How does a small helical protein grip a surface where greasy methionines lie among acidic and polar side chains? It has to cover the nonpolar patches without stranding the charges beside them. The target here is the viral A-type inclusion protein from Sphingobacteriaceae, and the binder is a 64-residue minibinder. All structures and outcomes are computed, not measured, with each effect judged by comparing predicted interfaces.

Target sequence: MKIKLNYFLSIVSIITIILPSCRHEVDYKIVREDVIMQHDKLMADDEKLMHHKMQLDTLALSLGKLKVQQPALDTAKVHQEITAINNKLNAASDKMSNWMQQFKTDADGKSNAQAVAYFGAEKVKVTRLDSIYRNLLKESSAYLEKFNVKDDTATHKHQH

Starting binder: MSEEYERGIKILERLKKKSNRKSSKFIKQILSFLEARAERGDGSDSSRIVRLYIKWILRYIAKQ

Predicted complex (target, then binder):
């Protein structure tokens, strides 16, 4: 009887300690590290997007030659569509630059809880940028494929 | 860090010194970000990442 009672009291104490510990805040450096890693992915995606931009610009310069080979090609429409994609690329680049200029890497003057909240909010912003870049990569790649321009960024193996 | 990485950091420092106040402040932010990144200790692709930031800041400066 005594051993069973002590065992039950020990179990309750362990559960109580574990429950408060599960509410303990994460180290802000882990949250900051996650933001940095997601931004590294975005920098790699930006390189791919800039390569697509170069291919689109080259396509736009080649439309006269393509018209000779394909007389039905509406070169004014293609130029307009390339311009629309380039405007979206510029807007995304501006959003990224604005974020990078305002982002603060240090936690000076912040408690751990305040720093976790700050870097968590910054992660939300970087996640939105990731969605924008992914959609633009898809749009630009699909447009280039219409003219049999291959996405050759895979041949460079930039990730390793 | 590699020799290539260190050359890239020196390029960013030189660009910072030669740039106007707005661009220099931006390059300082980039260098701070790279320093925080380096705290991970993973040097894989570090030289490539620095090259990407150099390309980025050069595009930024050209628009100013």

Q: Binder W56, on helix 3, lies against target M43, D46, S93, M96, S97 and M100 and hydrogen-bonds to S97. Binder Y60 grazes target S97 and Q101. What do W56M and Y60M do?

A: Predicted affinity decreases sharply, so the starting design remains the current lead. M56 keeps only target M43 and M100, and M60 skims Q101. A thin, flexible chain probably cannot replace the broad indole, though the change at 60 may contribute.

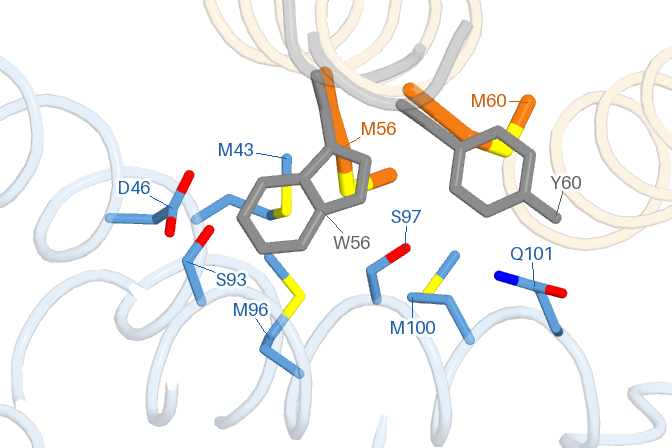
W56M and Y60M near target M43, M96, S97, M100 and Q101, with old side chains gray, new ones orange and target residues blue. Only one of the repeated predictions is pictured each time, with dashes for its possible hydrogen bonds; some don't hold up in repeat predictions, and the text doesn't count them.

Q: On helix 2, binder F26 covers target S97, M100 and Q101, while binder S32 hydrogen-bonds to target T105. How does F26D with S32L fare?

A: It is less likely to bind, by the model. D26 only brushes target Q101, and L32 touches T105 without the hydrogen bond. Uncovering the methionine and losing that bond are both plausible costs.

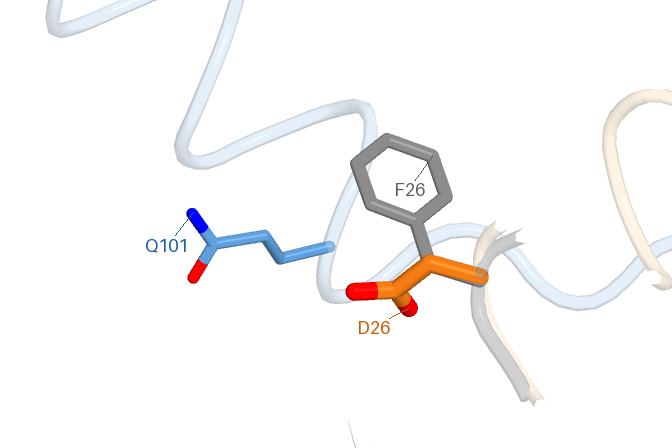
F26D beside target Q101, with the old binder laid onto the new pose.

Q: Binder Q29 rests on target Q101 and hydrogen-bonds to its backbone, while binder Y60 lies at the fringe. What about Q29D with Y60I?

A: This design is far inferior by the score. The model cannot place it reliably, so there are no new contacts to interpret. Aspartate is shorter than glutamine and lacks its side-chain donor, but neither mutation can be singled out.

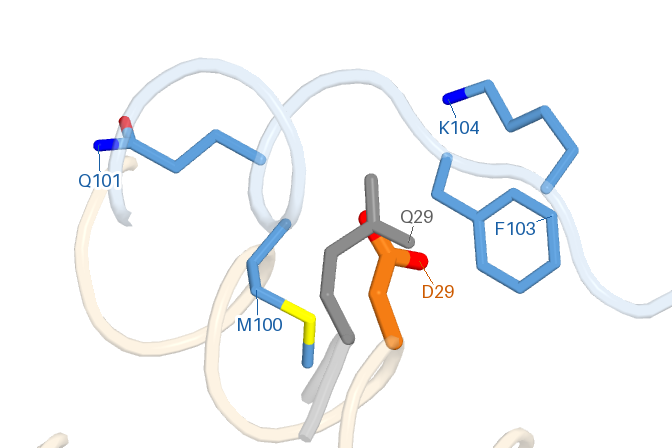
Q29D near target M100, Q101, F103 and K104.

Q: Binder loop residue R37 touches target I36 and forms a salt bridge with D40. Binder Y53, on helix 3, hydrogen-bonds to target H39 and contacts M43 and M100. What follows from R37Q and Y53F?

A: Predicted affinity drops steeply. Q37 trades the salt bridge for a hydrogen bond to target D40. F53 stays against H39 and M43 but loses the hydrogen bond and M100. The charge, the hydroxyl or both seem to matter.

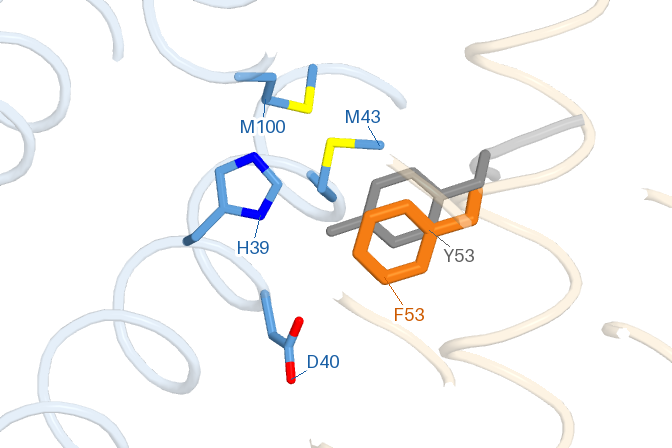
Y53F among target H39, D40, M43 and M100.

Q: Binder loop residue R40 pairs with target E33, and binder L52 sits against target M43 and E47. What happens with R40K and L52I?

A: The model rates binding less likely. K40 keeps the salt bridge, and I52 moves from target E47 to A44. Helix 2 also loses contacts with target Q101 and T105, so small changes in shape may disturb its seating.

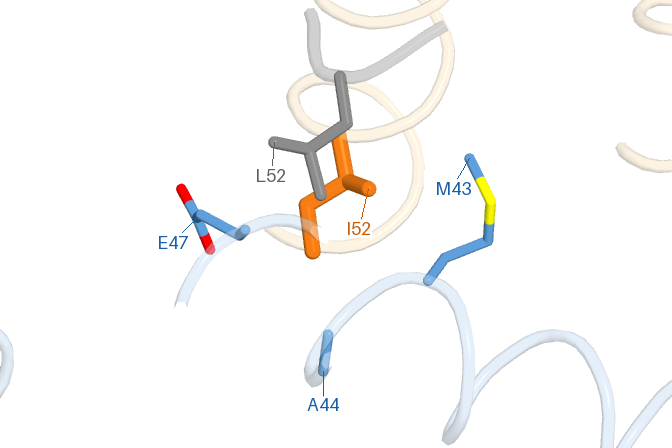
L52I beside target M43, A44 and E47.

Q: Binder W56 spans the methionine patch, and binder K63 forms a salt bridge with target D94. How do W56L and K63N compare with the current lead?

A: They are inferior by the score. L56 reaches target M43, M96 and M100 but gives up D46, S93 and S97, while N63 finds no lasting partner. Reduced coverage and the missing charge could each be responsible.

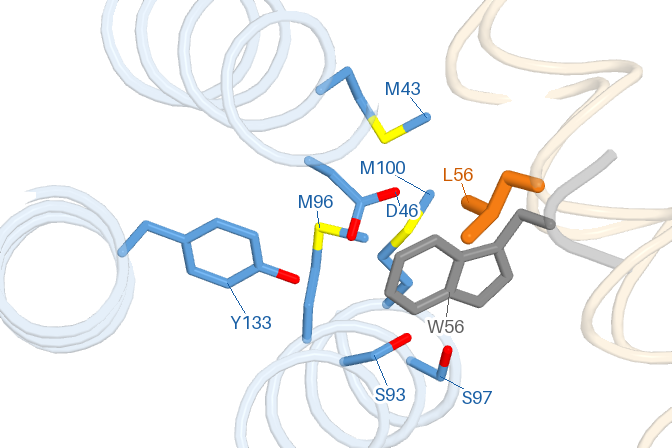
W56L among target M43, D46, S93, M96, S97 and M100.

Q: Binder R59, on helix 3, lies along target M50 and forms a salt bridge with D46. What does R59Y do alone?

A: Predicted affinity decreases greatly. Y59 still meets target M50, but the salt bridge is gone, as are the links from binder R48 to target E47 and binder W56 to target S97. This spot appears to need a positive charge as well as nonpolar contact.

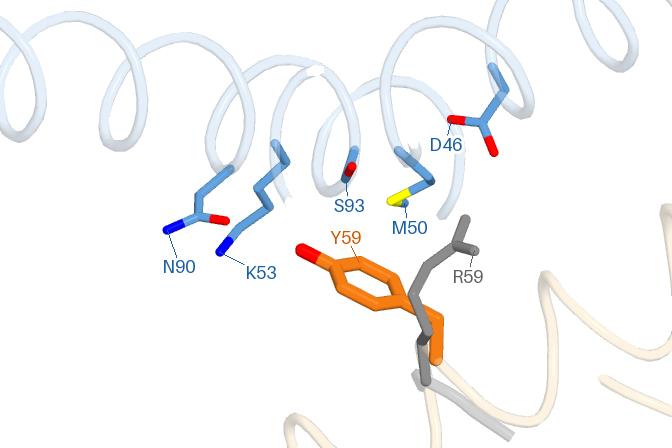
R59Y near target D46 and M50.

Q: Binder F26 and W56 both touch target S97 and M100. What comes of F26L with W56F?

A: The score is about the same, and the current lead stays. L26 holds target M100 and Q101, while F56 retains most of tryptophan's footprint without the S97 hydrogen bond. An aromatic face may matter more than that bond, although binder Q29's new contacts with target M100 could be compensating.

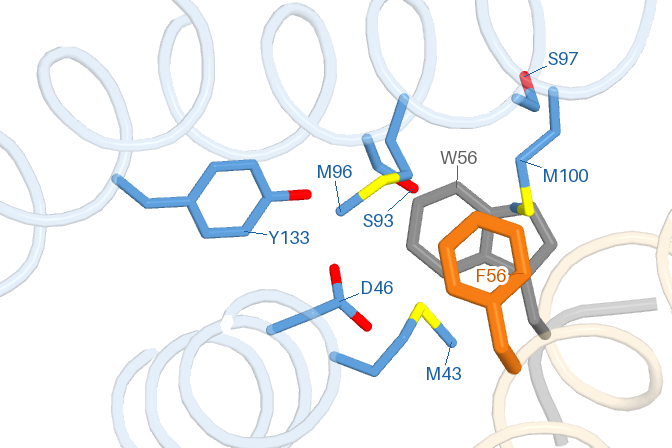
W56F among target M43, D46, S93, M96, S97 and M100.

Q: Binder I49 leans on target D40, and binder R59 pairs with target D46. What is the effect of I49Y and R59E?

A: The design is much less likely to bind, by the model. Y49 still touches target D40, but E59 hardly reaches M50 and brings a negative charge near D46. This fits the earlier loss of the arginine, though Y49's share is unknown.

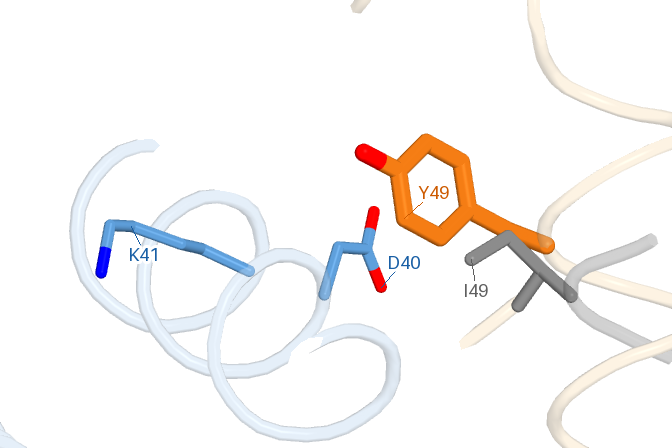
I49Y beside target D40 and K41.

Q: Binder A36, on helix 2, touches target T105. What does A36Y bring?

A: Predicted affinity increases, and this design becomes the current lead. Y36 lies against target R32 and I36 and hydrogen-bonds to E33. The ring probably covers surface that alanine cannot reach, outweighing a lost salt bridge between binder E39 and target R32.

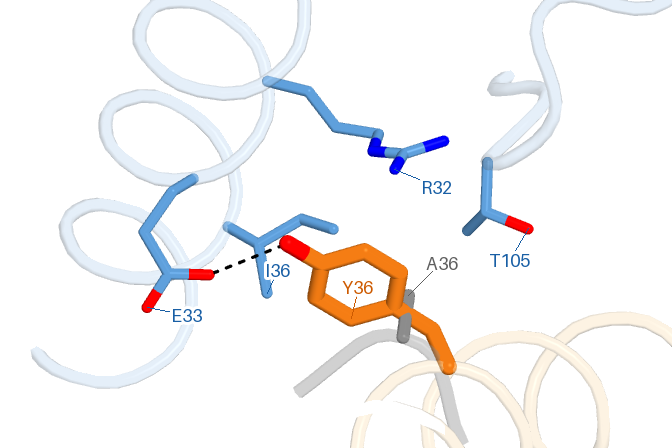
A36Y among target R32, E33, I36 and T105.

Q: With Y36 in place, binder F26 still covers target S97, M100 and Q101, and binder S32 just skims target T105. What about F26Y with S32N?

A: The pair is superior by the score, and both mutations join the current lead. Y26 keeps the ring's contacts and adds a hydrogen bond to target S97, while N32 settles against T105. Either could explain the gain. Binder Y36 shifts from target E33 and I36 to T105, so its hydrogen bond seems dispensable.

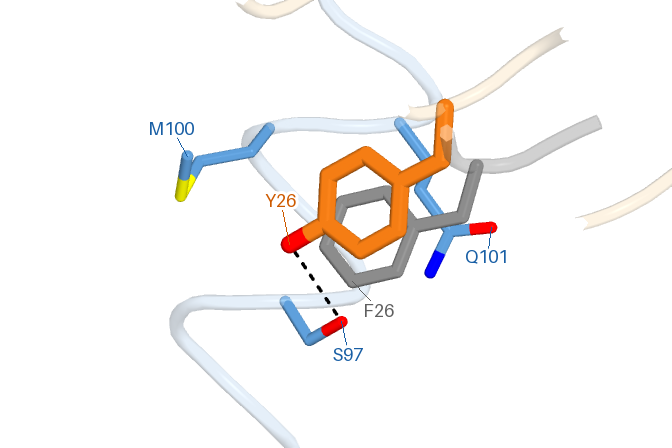
F26Y beside target S97, M100 and Q101.

Q: Binder Y26 now hydrogen-bonds to target S97, and binder K63 only grazes target N90 and S93. How do Y26L and K63R perform?

A: Binding becomes less likely, by the model. L26 touches target S97 and M100 but loses Q101 and the hydrogen bond. R63 bonds to target S93 and pairs with D94. Losing tyrosine may be costly, but the arginine could also be at fault.

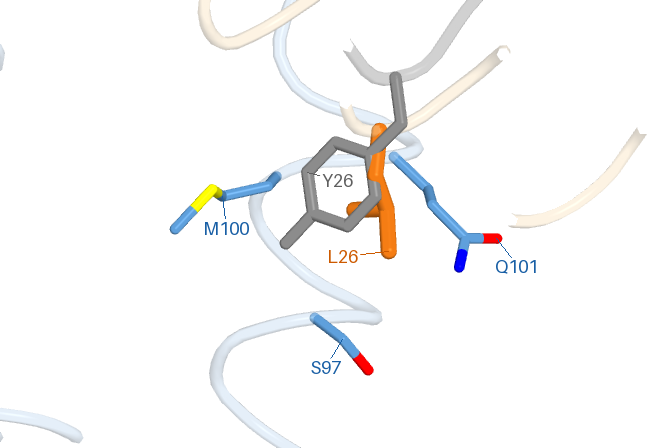
Y26L beside target S97, M100 and Q101.

Q: Binder loop residue D42 has no lasting contact with the target, and binder K63 is at the rim. What do D42R and K63R yield?

A: Predicted affinity falls a long way. R42 forms salt bridges with target E33 and D40, and R63 forms one with D94. Meanwhile binder N32, F33 and A38 lose target T105, M100 and E33 respectively. The new pairings may pull the binder from a better fit.

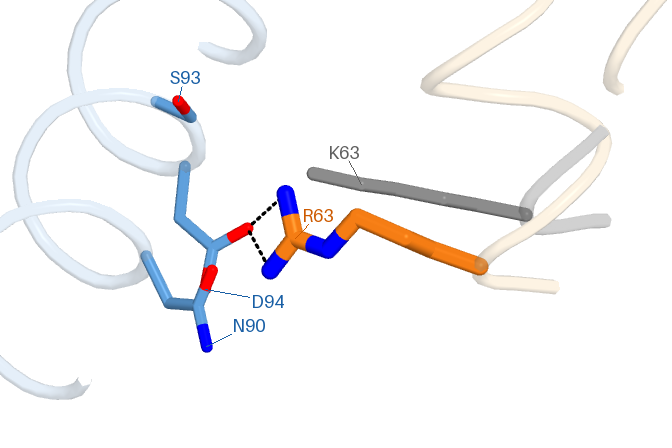
K63R near target N90, S93 and D94.

Q: Binder F33, on helix 2, nestles among target I36, W99, M100 and F103. What does F33I do alone?

A: It is inferior by the score. I33 keeps only target F103, suggesting that a short, branched side chain cannot span this hydrophobic patch.

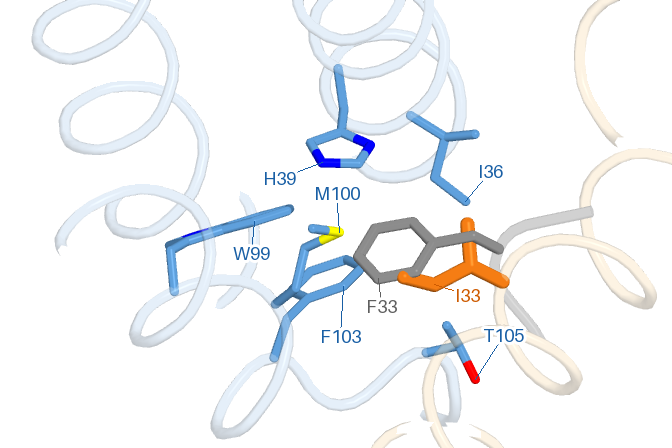
F33I among target I36, W99, M100 and F103.

Q: What if F33I, in that same patch, is combined with K63R, where the binder's lysine skims target N90 and S93?

A: The model finds this far less likely to bind than the current lead. I33 only brushes target M100 and T105, while R63 touches N90 and pairs with D94. The drop exceeds that of F33I alone, so R63 appears harmful here despite its salt bridge.

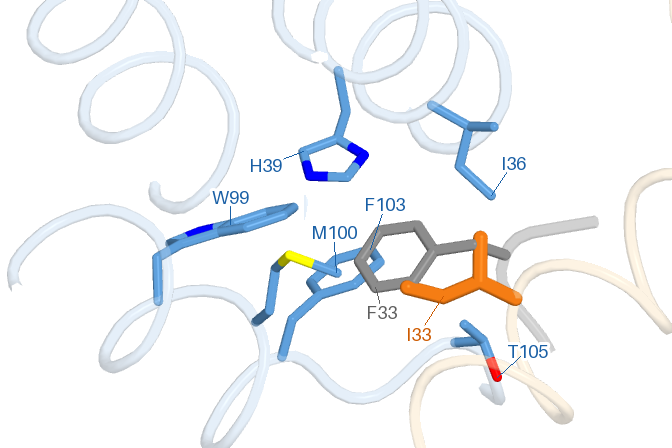
F33I, from the design also carrying K63R, near target M100, F103 and T105.

Q: Binder I30 lightly touches target M100, and binder D42 has no regular partner. How does I30M with D42R turn out?

A: Predicted affinity decreases markedly. M30 rests on target M100 and R42 pairs with E33, but binder Y26 loses contact with target S97, and binder N32 and Y36 leave T105. Either mutation might unsettle helix 2.

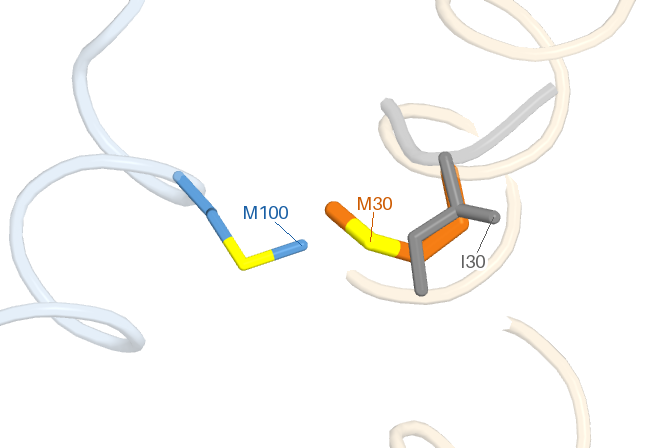
I30M beside target M100.

The best design overall carries F26Y, S32N and A36Y. It is superior to the start by the score, and its interface is predicted with confidence.

Final binder: MSEEYERGIKILERLKKKSNRKSSKYIKQILNFLEYRAERGDGSDSSRIVRLYIKWILRYIAKQ

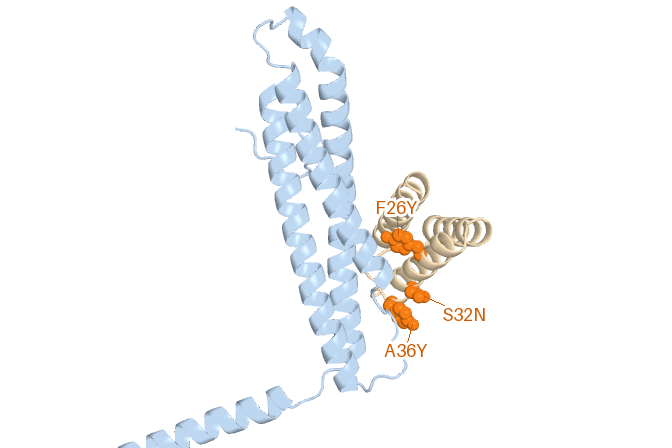
The final complex, with the target pale blue, the binder pale orange and side chains that differ from the start as orange spheres.

The predictions favor aromatic side chains over the target's hydrophobic center. Binder 56 suits tryptophan, or perhaps phenylalanine, against target M43, M96 and M100, and binder 33 suits phenylalanine against target I36, W99 and F103. Tyrosines serve where nonpolar and polar surfaces meet: binder 36 by target R32 and, on evidence from paired mutations, binder 26 by target S97 and binder 53 by target H39. Binder Q29 bonds to the target's backbone, N32 meets T105, and L52 covers M43.

Around this center, the predictions favor arginine at binder 59, facing target D46, and probably at binder 37, facing target D40. They argue against removing those charges, putting aliphatic side chains at 33 or 56, or using aspartate at 26 or 29, though most of these changes came in pairs. Extra salt bridges are no guarantee either, since every design with arginine at binder 42 or 63 gains one yet has lower predicted affinity.